The surface that this nanobody covered was mostly helical: a patch of leucines and aromatic side chains around a glycine, bordered by short loops and a rim of acidic residues. It belonged to barrier-to-autointegration factor 1 from Rhabditida. All structures and outcomes here were computed rather than measured, with each effect judged by comparing predicted interfaces.

The target sequence was: MSTSVKHREFIGEPMGDKEVTAIAGIGETYGKKLAEKGYDKAYVLLGQFLLLKKDQEIFIDWLKEEVGVSAQHGKNAAACLHEWTEQYM

The starting nanobody was: QVQLVETGGGLVQAGGSLRLSCAASGSTSSIHLFGWFRQAPGKEREFVATIFVIGGSTYYADSVKGRFTISRDNGKNMVYLQMHSLKPEDTAIYYCAAVVIYLGEEVEIYLYWGQGTQVTVSS

This is the structural model for those sequences.
């Protein structure tokens, strides 16, 4: 799987207090919509991902249902979070 | 640091209703998400519903949409799963789960589970 610069930057360090837009696939438009619902930090989306037991298809569907994230952007976000958990958890 | 205790399970006839409760105790101020899962005999544990503490957004598995409602009491650390139109296929042990996030020098994320409550739906 090829990865973006944004993906590599995200997984290259601990998540900290990064905004949700730091996650690959979550740009300014989707990030604003997520933040309006209270999901402004990357760790909140990681929390949801972990609760869903890292099931990427369910996570992708959740992003689509919540804010209309496209399938490809959702896949990018799920892959980014998955790889982060492999590095740091 | 967080304990979860489920109650409200039992035997109910098909088409009936039940309300499950989950009481959270301990370091509950750092809980960001609650969820309900279930495990039928011989099957893997499967997702049922989640609710976010901030904002109250909910999400459901397709198999329960329109029949189950997850909710919580603000400030009481109680989470509920209201189940309607129950089917024999809903028979399972139901588990409450919580995601705890601590914000310090590093962000720490923990997943906690309750012991489960049995729901049995007879035909």

Residues are numbered sequentially along each chain, not by an antibody scheme. Every substitution was made in the binder, on the best design so far, which I'll call the reference.

The first design changed F to V at position 34, in CDR1. In this model, that appeared to leave the nanobody better at binding the target. Both side chains only grazed the target's L51, so the effect was probably indirect. Binder residues L33, F52 and I109 gained packing against the target's Y39, G38 and Y43, respectively. Meanwhile, F52 left the target's Q48 and W62, and binder S57 lost its hydrogen bond to Y39. This design became the reference.

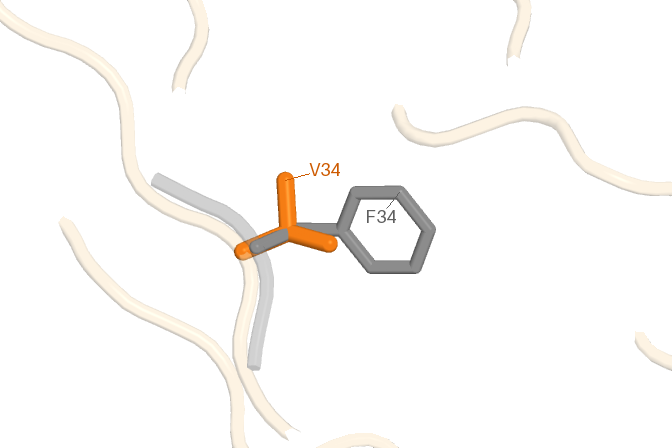
F to V at position 34, with the old side chain gray and the new one orange; target residues, blue in close-ups, are too distant to appear here. Each close-up shows one of several predicted models, with close polar atoms joined by dashes; a bond that most other predictions lack is treated as absent in the text.

Next came F to W at position 52, in CDR2, with L to M at position 103, in CDR3. Predicted affinity was severely compromised. F52 had rested on the target's G38, Y39 and V44, and L103 on its Y43, but the variant could not be placed reliably. Tryptophan may have been too bulky, although I can't separate its effect from methionine's.

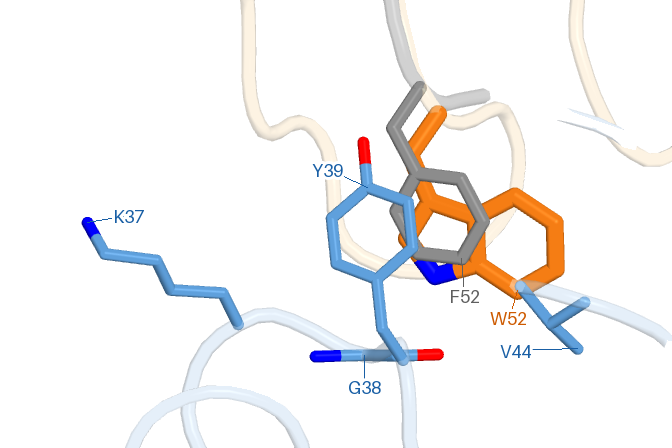
F to W at position 52, with target residues K37, G38, Y39 and V44.

With T to N at position 50, in CDR2, and L to F at position 111, in CDR3, the nanobody became a much weaker binder in the prediction. T50 had packed against the target's L51, while L111 had brushed L50 and L51. No dependable complex emerged. A more polar amide may have suited that leucine surface poorly, or the ring may have crowded it.

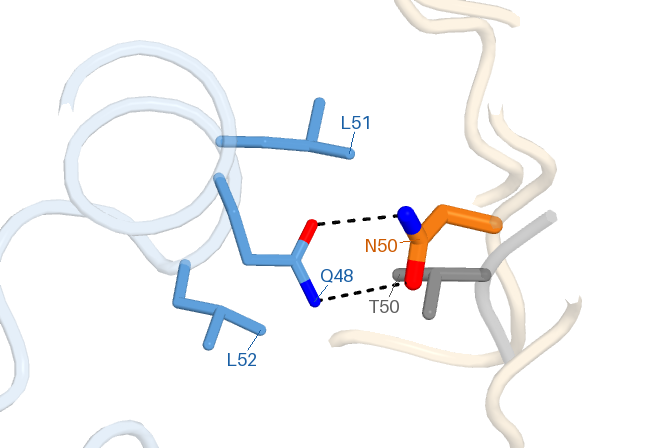
T to N at position 50, with target residues Q48, L51 and L52.

S to E at position 57, in CDR2, appeared to leave the modelled nanobody no better or worse at binding. Serine had scarcely reached the target's K37, whereas glutamate packed against it and formed a salt bridge. But it also approached the target's E66, so attraction and repulsion may have cancelled. The reference kept its serine.

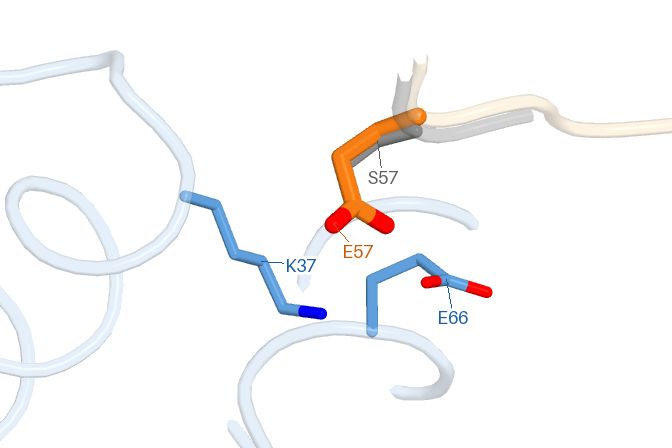
S to E at position 57, with target residues K37 and E66.

For Y to N at position 59, in CDR2, with I to G at position 109, in CDR3, expected affinity fell sharply. Y59 had lain against the target's W62 and E65, and I109 against its Y43, L46 and L50. The new contacts were uncertain, but removing a ring and a whole aliphatic side chain plausibly cost packing in both places.

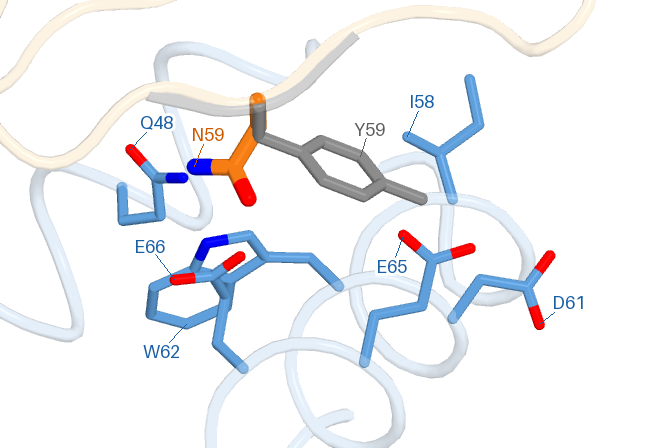
Y to N at position 59, overlaid on the reference pose near target residues D61, W62 and E65.

Once V to R at position 34 was introduced, the nanobody became a weaker predicted binder. Arginine, like valine, made only glancing contact with the target's L51, so the contacts didn't explain the loss. This position usually faces a nanobody's core, where a long, charged side chain would be hard to accommodate.

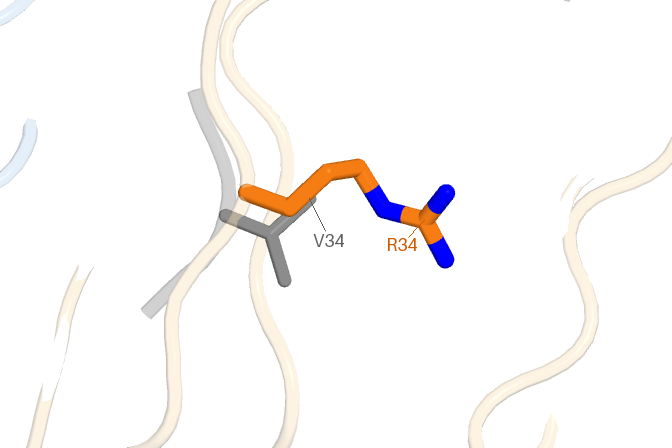
V to R at position 34, with no target residue near enough to be drawn.

The next design changed CDR3: A to F at position 97, V to I at position 99, and L to F at position 103. In the model, it appeared far worse at binding. A97 had skimmed the target's L51, V99 had sat on G47 and L51, and L103 had met Y43. The added bulk might not have fitted, but without a trustworthy complex I can't single out a culprit.

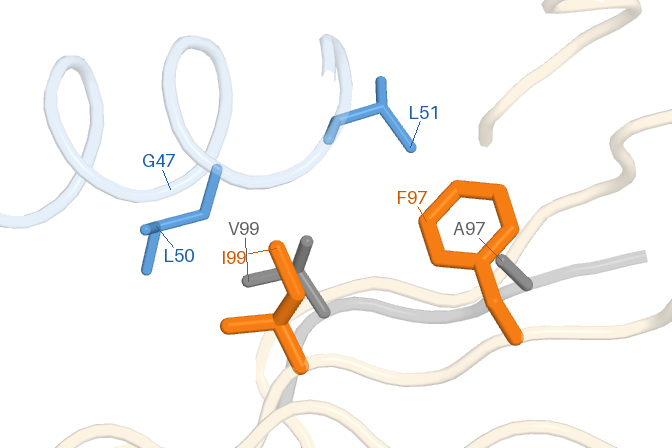
V to I at position 99 and A to F at position 97, with target residues G47, L50 and L51.

Then came Y to M at position 59, with V to Y at position 107, in CDR3. Computed affinity was badly compromised, and the binder's placement was unresolved. The pair removed the ring that had met the target's W62 and E65, and added one where a compact valine had met its G16 and Y43. Either could have spoiled the fit.

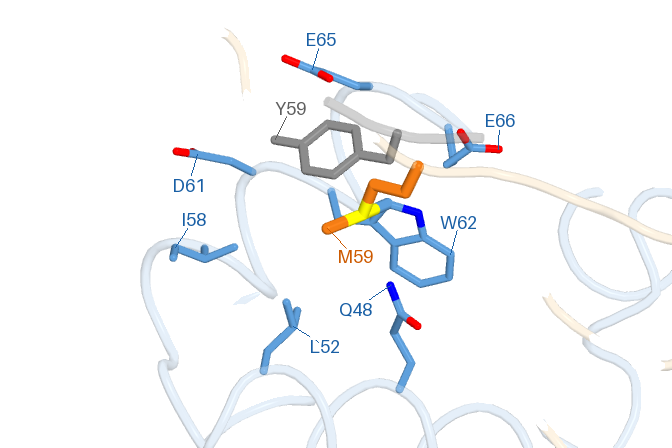
Y to M at position 59, with target residues including I58, W62 and E65.

With F to N at position 52 and V to I at position 99, the nanobody became a much tighter predicted binder. N52 still packed against the target's G38 and Y39, gave up V44, and added a hydrogen bond to the G38 backbone. I99 kept valine's partners, the target's G47 and L51. An amide suits an exposed loop backbone, and isoleucine may have better filled the space above G47, but neither substitution was tested alone. Both entered the reference.

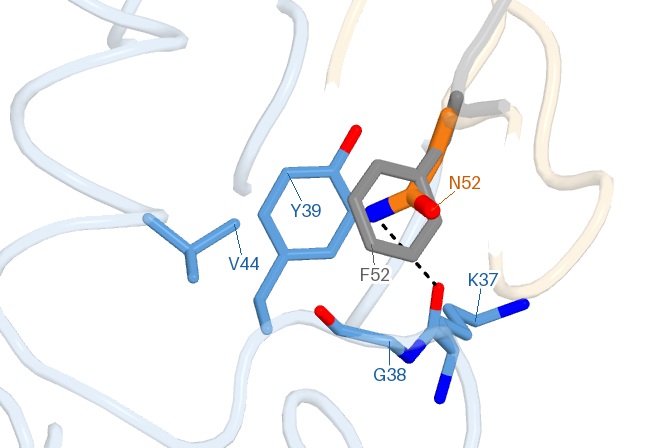
F to N at position 52, with target residues K37, G38, Y39 and V44.

G to A at position 35, in CDR1, with N to G at position 52, appeared to make modelled binding worse. A35 packed against the target's L51, which glycine had hardly reached, but binder T50 lost its packing there. G52 gave up the hydrogen bond to the target's G38 and only brushed Y39. A new hydrogen bond from binder Y59 to target D61 evidently didn't compensate.

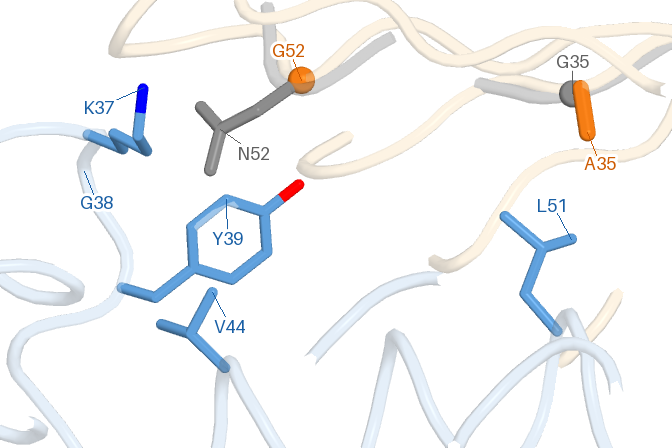
N to G at position 52 and G to A at position 35, with target residues including G38, Y39 and L51.

For N to T at position 52, with I to L at position 109, predicted affinity was reduced. Threonine kept the target's Y39 but lost G38, including the hydrogen bond. Leucine kept the target's L46 but traded Y43 for L50. Those losses may have outweighed the new hydrogen bonds from binder S57 to the target's K37 backbone and from binder Y59 to its E65.

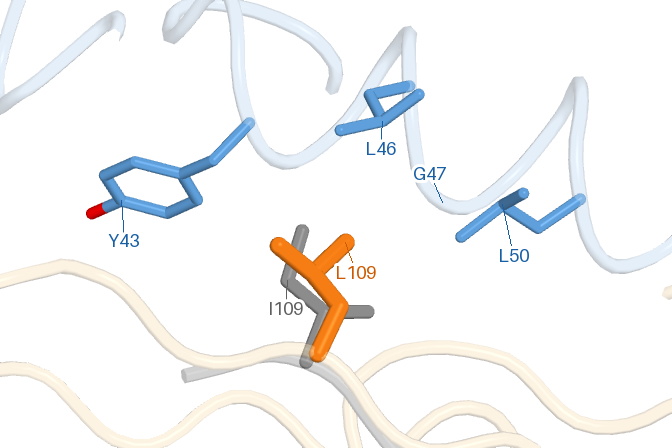
I to L at position 109, with target residues Y43, L46, G47 and L50.

Once G to F at position 35, N to L at position 52 and L to F at position 111 were introduced, the nanobody became a far weaker binder in the model. No credible arrangement was found. Leucine's side chain could not replace the hydrogen bond to the target's G38, and rings at 35 and 111 may have crowded the target's L51, which both positions had only grazed.

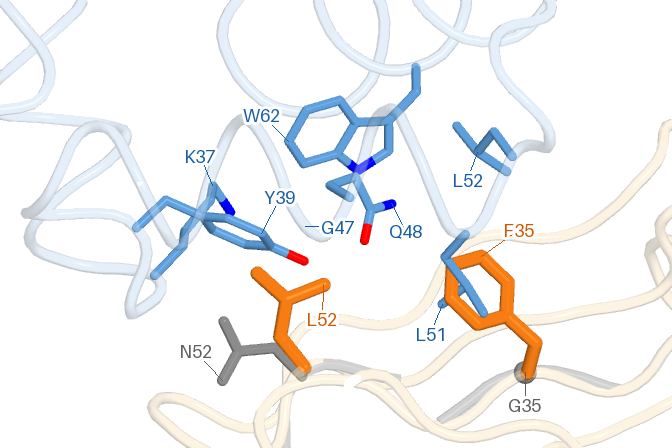
N to L at position 52 and G to F at position 35, overlaid on the reference pose near target residues Y39, Q48 and L51.

Another design combined N to M at position 52, G to Y at position 55, also in CDR2, and L to A at position 103. It appeared about as good at binding as the reference in this model. M52 lost the hydrogen bond but still packed against the target's G38 and Y39. Y55 spread over the target's E36, K37 and G38, where glycine had made little contact, and A103 still reached Y43. Binder S57 and Y59 gained hydrogen bonds, while T50 lost its packing. Gains may have balanced losses, and the reference stayed as it was.

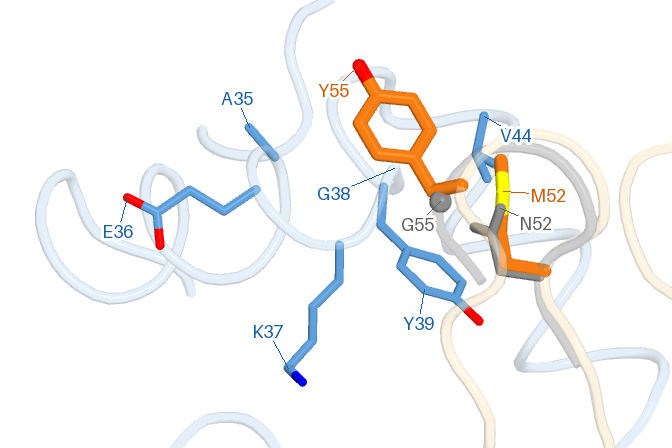
N to M at position 52 and G to Y at position 55, with target residues including E36, K37, G38 and Y39.

For G to Y at position 35, with S to R at position 57, expected affinity dropped steeply. S57 had packed against the target's K37 and hydrogen-bonded to E66, and G35 had lain just within reach of its L51. The variant had no reliable placement, so I can only suggest that tyrosine lacked room or that K37 repelled arginine.

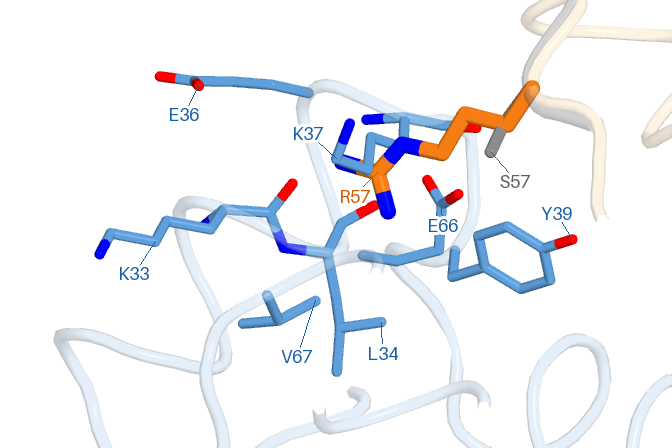
S to R at position 57, overlaid on the reference pose near target residues K37, Y39 and E66.

With H to Y at position 32 and L to I at position 33, both in CDR1, and Y to K at position 110, in CDR3, the nanobody became a tighter predicted binder. Y32 settled against the target's V44, which histidine had merely brushed. I33 kept leucine's contacts with the target's Y39, G47 and Q48, and position 110 made no consistent contact before or after. Binder I101 also reached V44, and S57 and Y59 gained hydrogen bonds to the target's K37 backbone and E65, while T50 lost its packing against L51. Better coverage of V44 was one plausible cause. All three substitutions joined the reference.

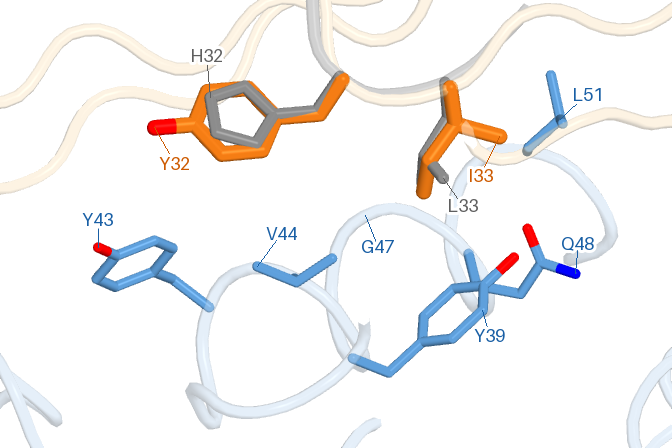
L to I at position 33 and H to Y at position 32, with target residues including Y39, V44, G47 and Q48.

Y to V at position 32, with I to F at position 99, appeared to leave modelled binding far worse. V32 still met the target's V44, while F99 kept G47 but shifted from L51 to L50. Binder I33, I101 and V107 lost the target's Y39, V44 and Y43, respectively, although I33 gained L51 and binder T50 hydrogen-bonded to Q48. The larger ring may have nudged the loops out of place.

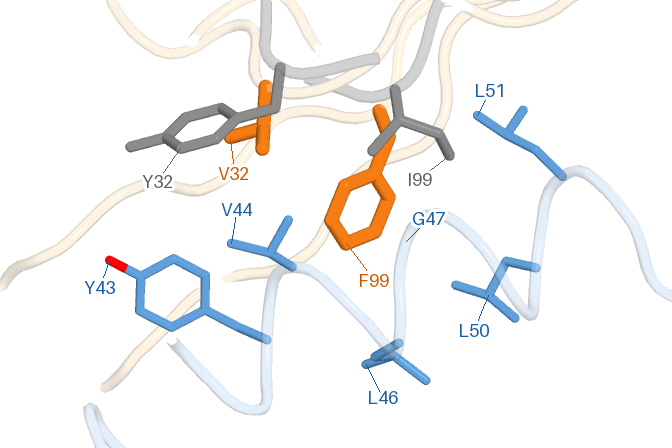
I to F at position 99 and Y to V at position 32, with target residues including V44, G47, L50 and L51.

For I to N at position 33, predicted affinity was severely compromised. Isoleucine had packed against the target's Y39, G47 and Q48, whereas asparagine only skimmed them and their neighbours. Because this substitution came alone, the lesson was unusually clear: a polar side chain of similar size apparently couldn't replace hydrophobic packing here.

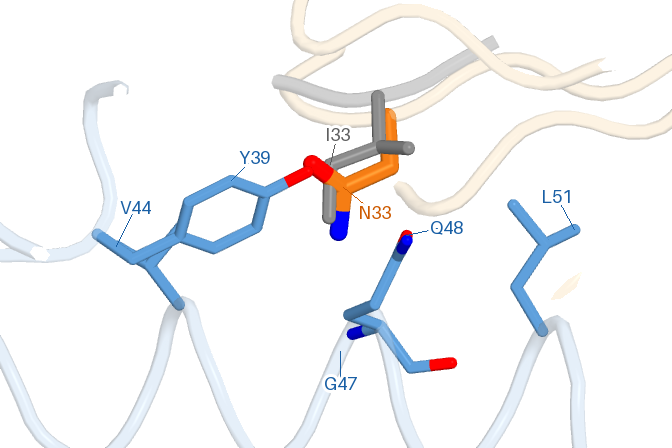
I to N at position 33, with target residues Y39, V44, G47, Q48 and L51.

Once I to L at position 33, N to D at position 52 and I to T at position 109 were introduced, the nanobody became a much weaker computed binder. L33 preserved isoleucine's contacts. D52 lost the hydrogen bond and packing at the target's G38, and only grazed K37 and Y39. T109 held the target's L50 but lost Y43 and L46, and binder I101 left V44. That suggested trouble at 52 and 109, without isolating either.

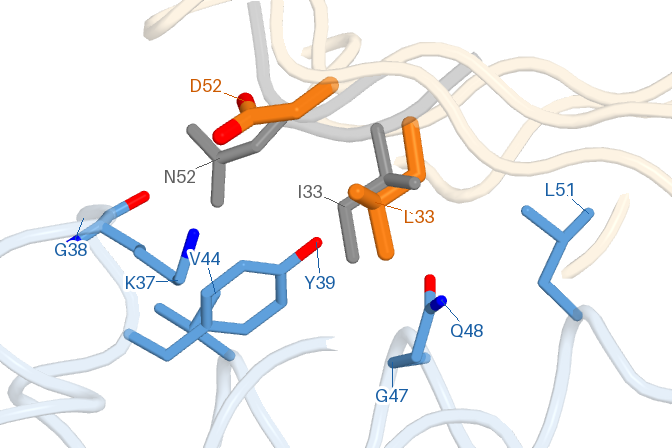
I to L at position 33 and N to D at position 52, with target residues including G38, Y39, G47 and Q48.

T to K at position 50, Y to L at position 59 and L to F at position 103 together appeared to make binding far worse in this model. Where threonine had made only light contact, K50 hydrogen-bonded to the target's Y39 and packed against Q48, L51 and W62. L59 kept the target's W62 and gained L52 but lost E65 and E66, while F103 stayed on Y43. Binder I33 lost Y39 and G47, and S57 switched its hydrogen bond from K37 to E66. Burying a charge and losing the tyrosine may both have been costly.

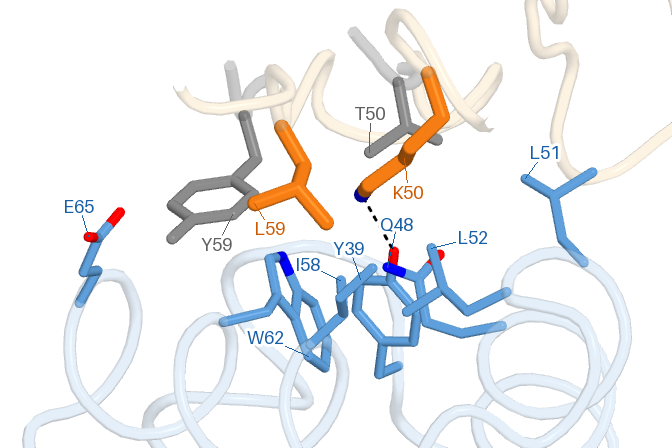
Y to L at position 59 and T to K at position 50, with target residues including Y39, L51, W62 and E65.

The best design overall therefore carried H to Y at position 32, L to I at position 33, F to V at position 34, F to N at position 52, V to I at position 99 and Y to K at position 110. It was predicted to bind far better than the starting nanobody, with a confidently modelled interface.

Its sequence was: QVQLVETGGGLVQAGGSLRLSCAASGSTSSIYIVGWFRQAPGKEREFVATINVIGGSTYYADSVKGRFTISRDNGKNMVYLQMHSLKPEDTAIYYCAAIVIYLGEEVEIKLYWGQGTQVTVSS

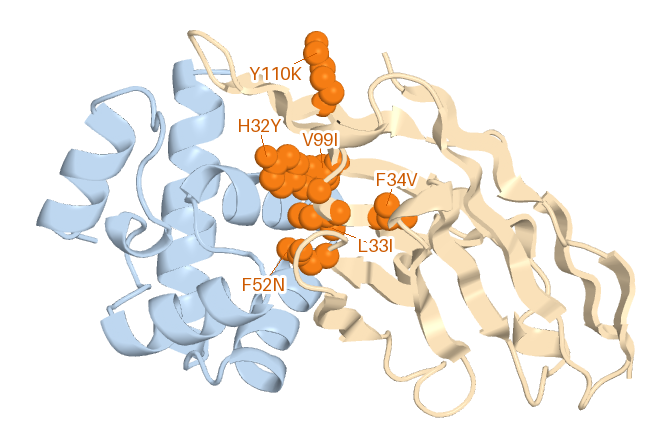
The whole final complex, with the target pale blue, the binder pale orange and side chains that differ from the start as orange spheres.

So what did this target want? At the centre, the predictions favored medium-sized aliphatic side chains: binder I33 and I99 over the target's G47, and I109 against its Y43, L46 and L50. Around them, binder Y32, I101, L103 and V107 covered the target's V44 and Y43, while framework F37 and F47, never varied, met its L51 and L52. Just behind the interface, valine did better at 34 than phenylalanine or arginine.

At the edges, the predictions favored designs whose neutral side chains could both pack and hydrogen-bond: N52 and S57 at the target's G38 and K37 backbone, and Y59 at its W62 and E65, where framework K65 added a salt bridge. Methionine at 52 was tolerated in one combination, and glutamate at 57 brought no net gain.

The clearest thing to avoid was a polar residue at 33. With less certainty, because those substitutions came in groups, the predictions also argued against rings at 35, 97, 99 or 111, a charge at 50 or 52, a smaller side chain at 109, and giving up the tyrosine at 59.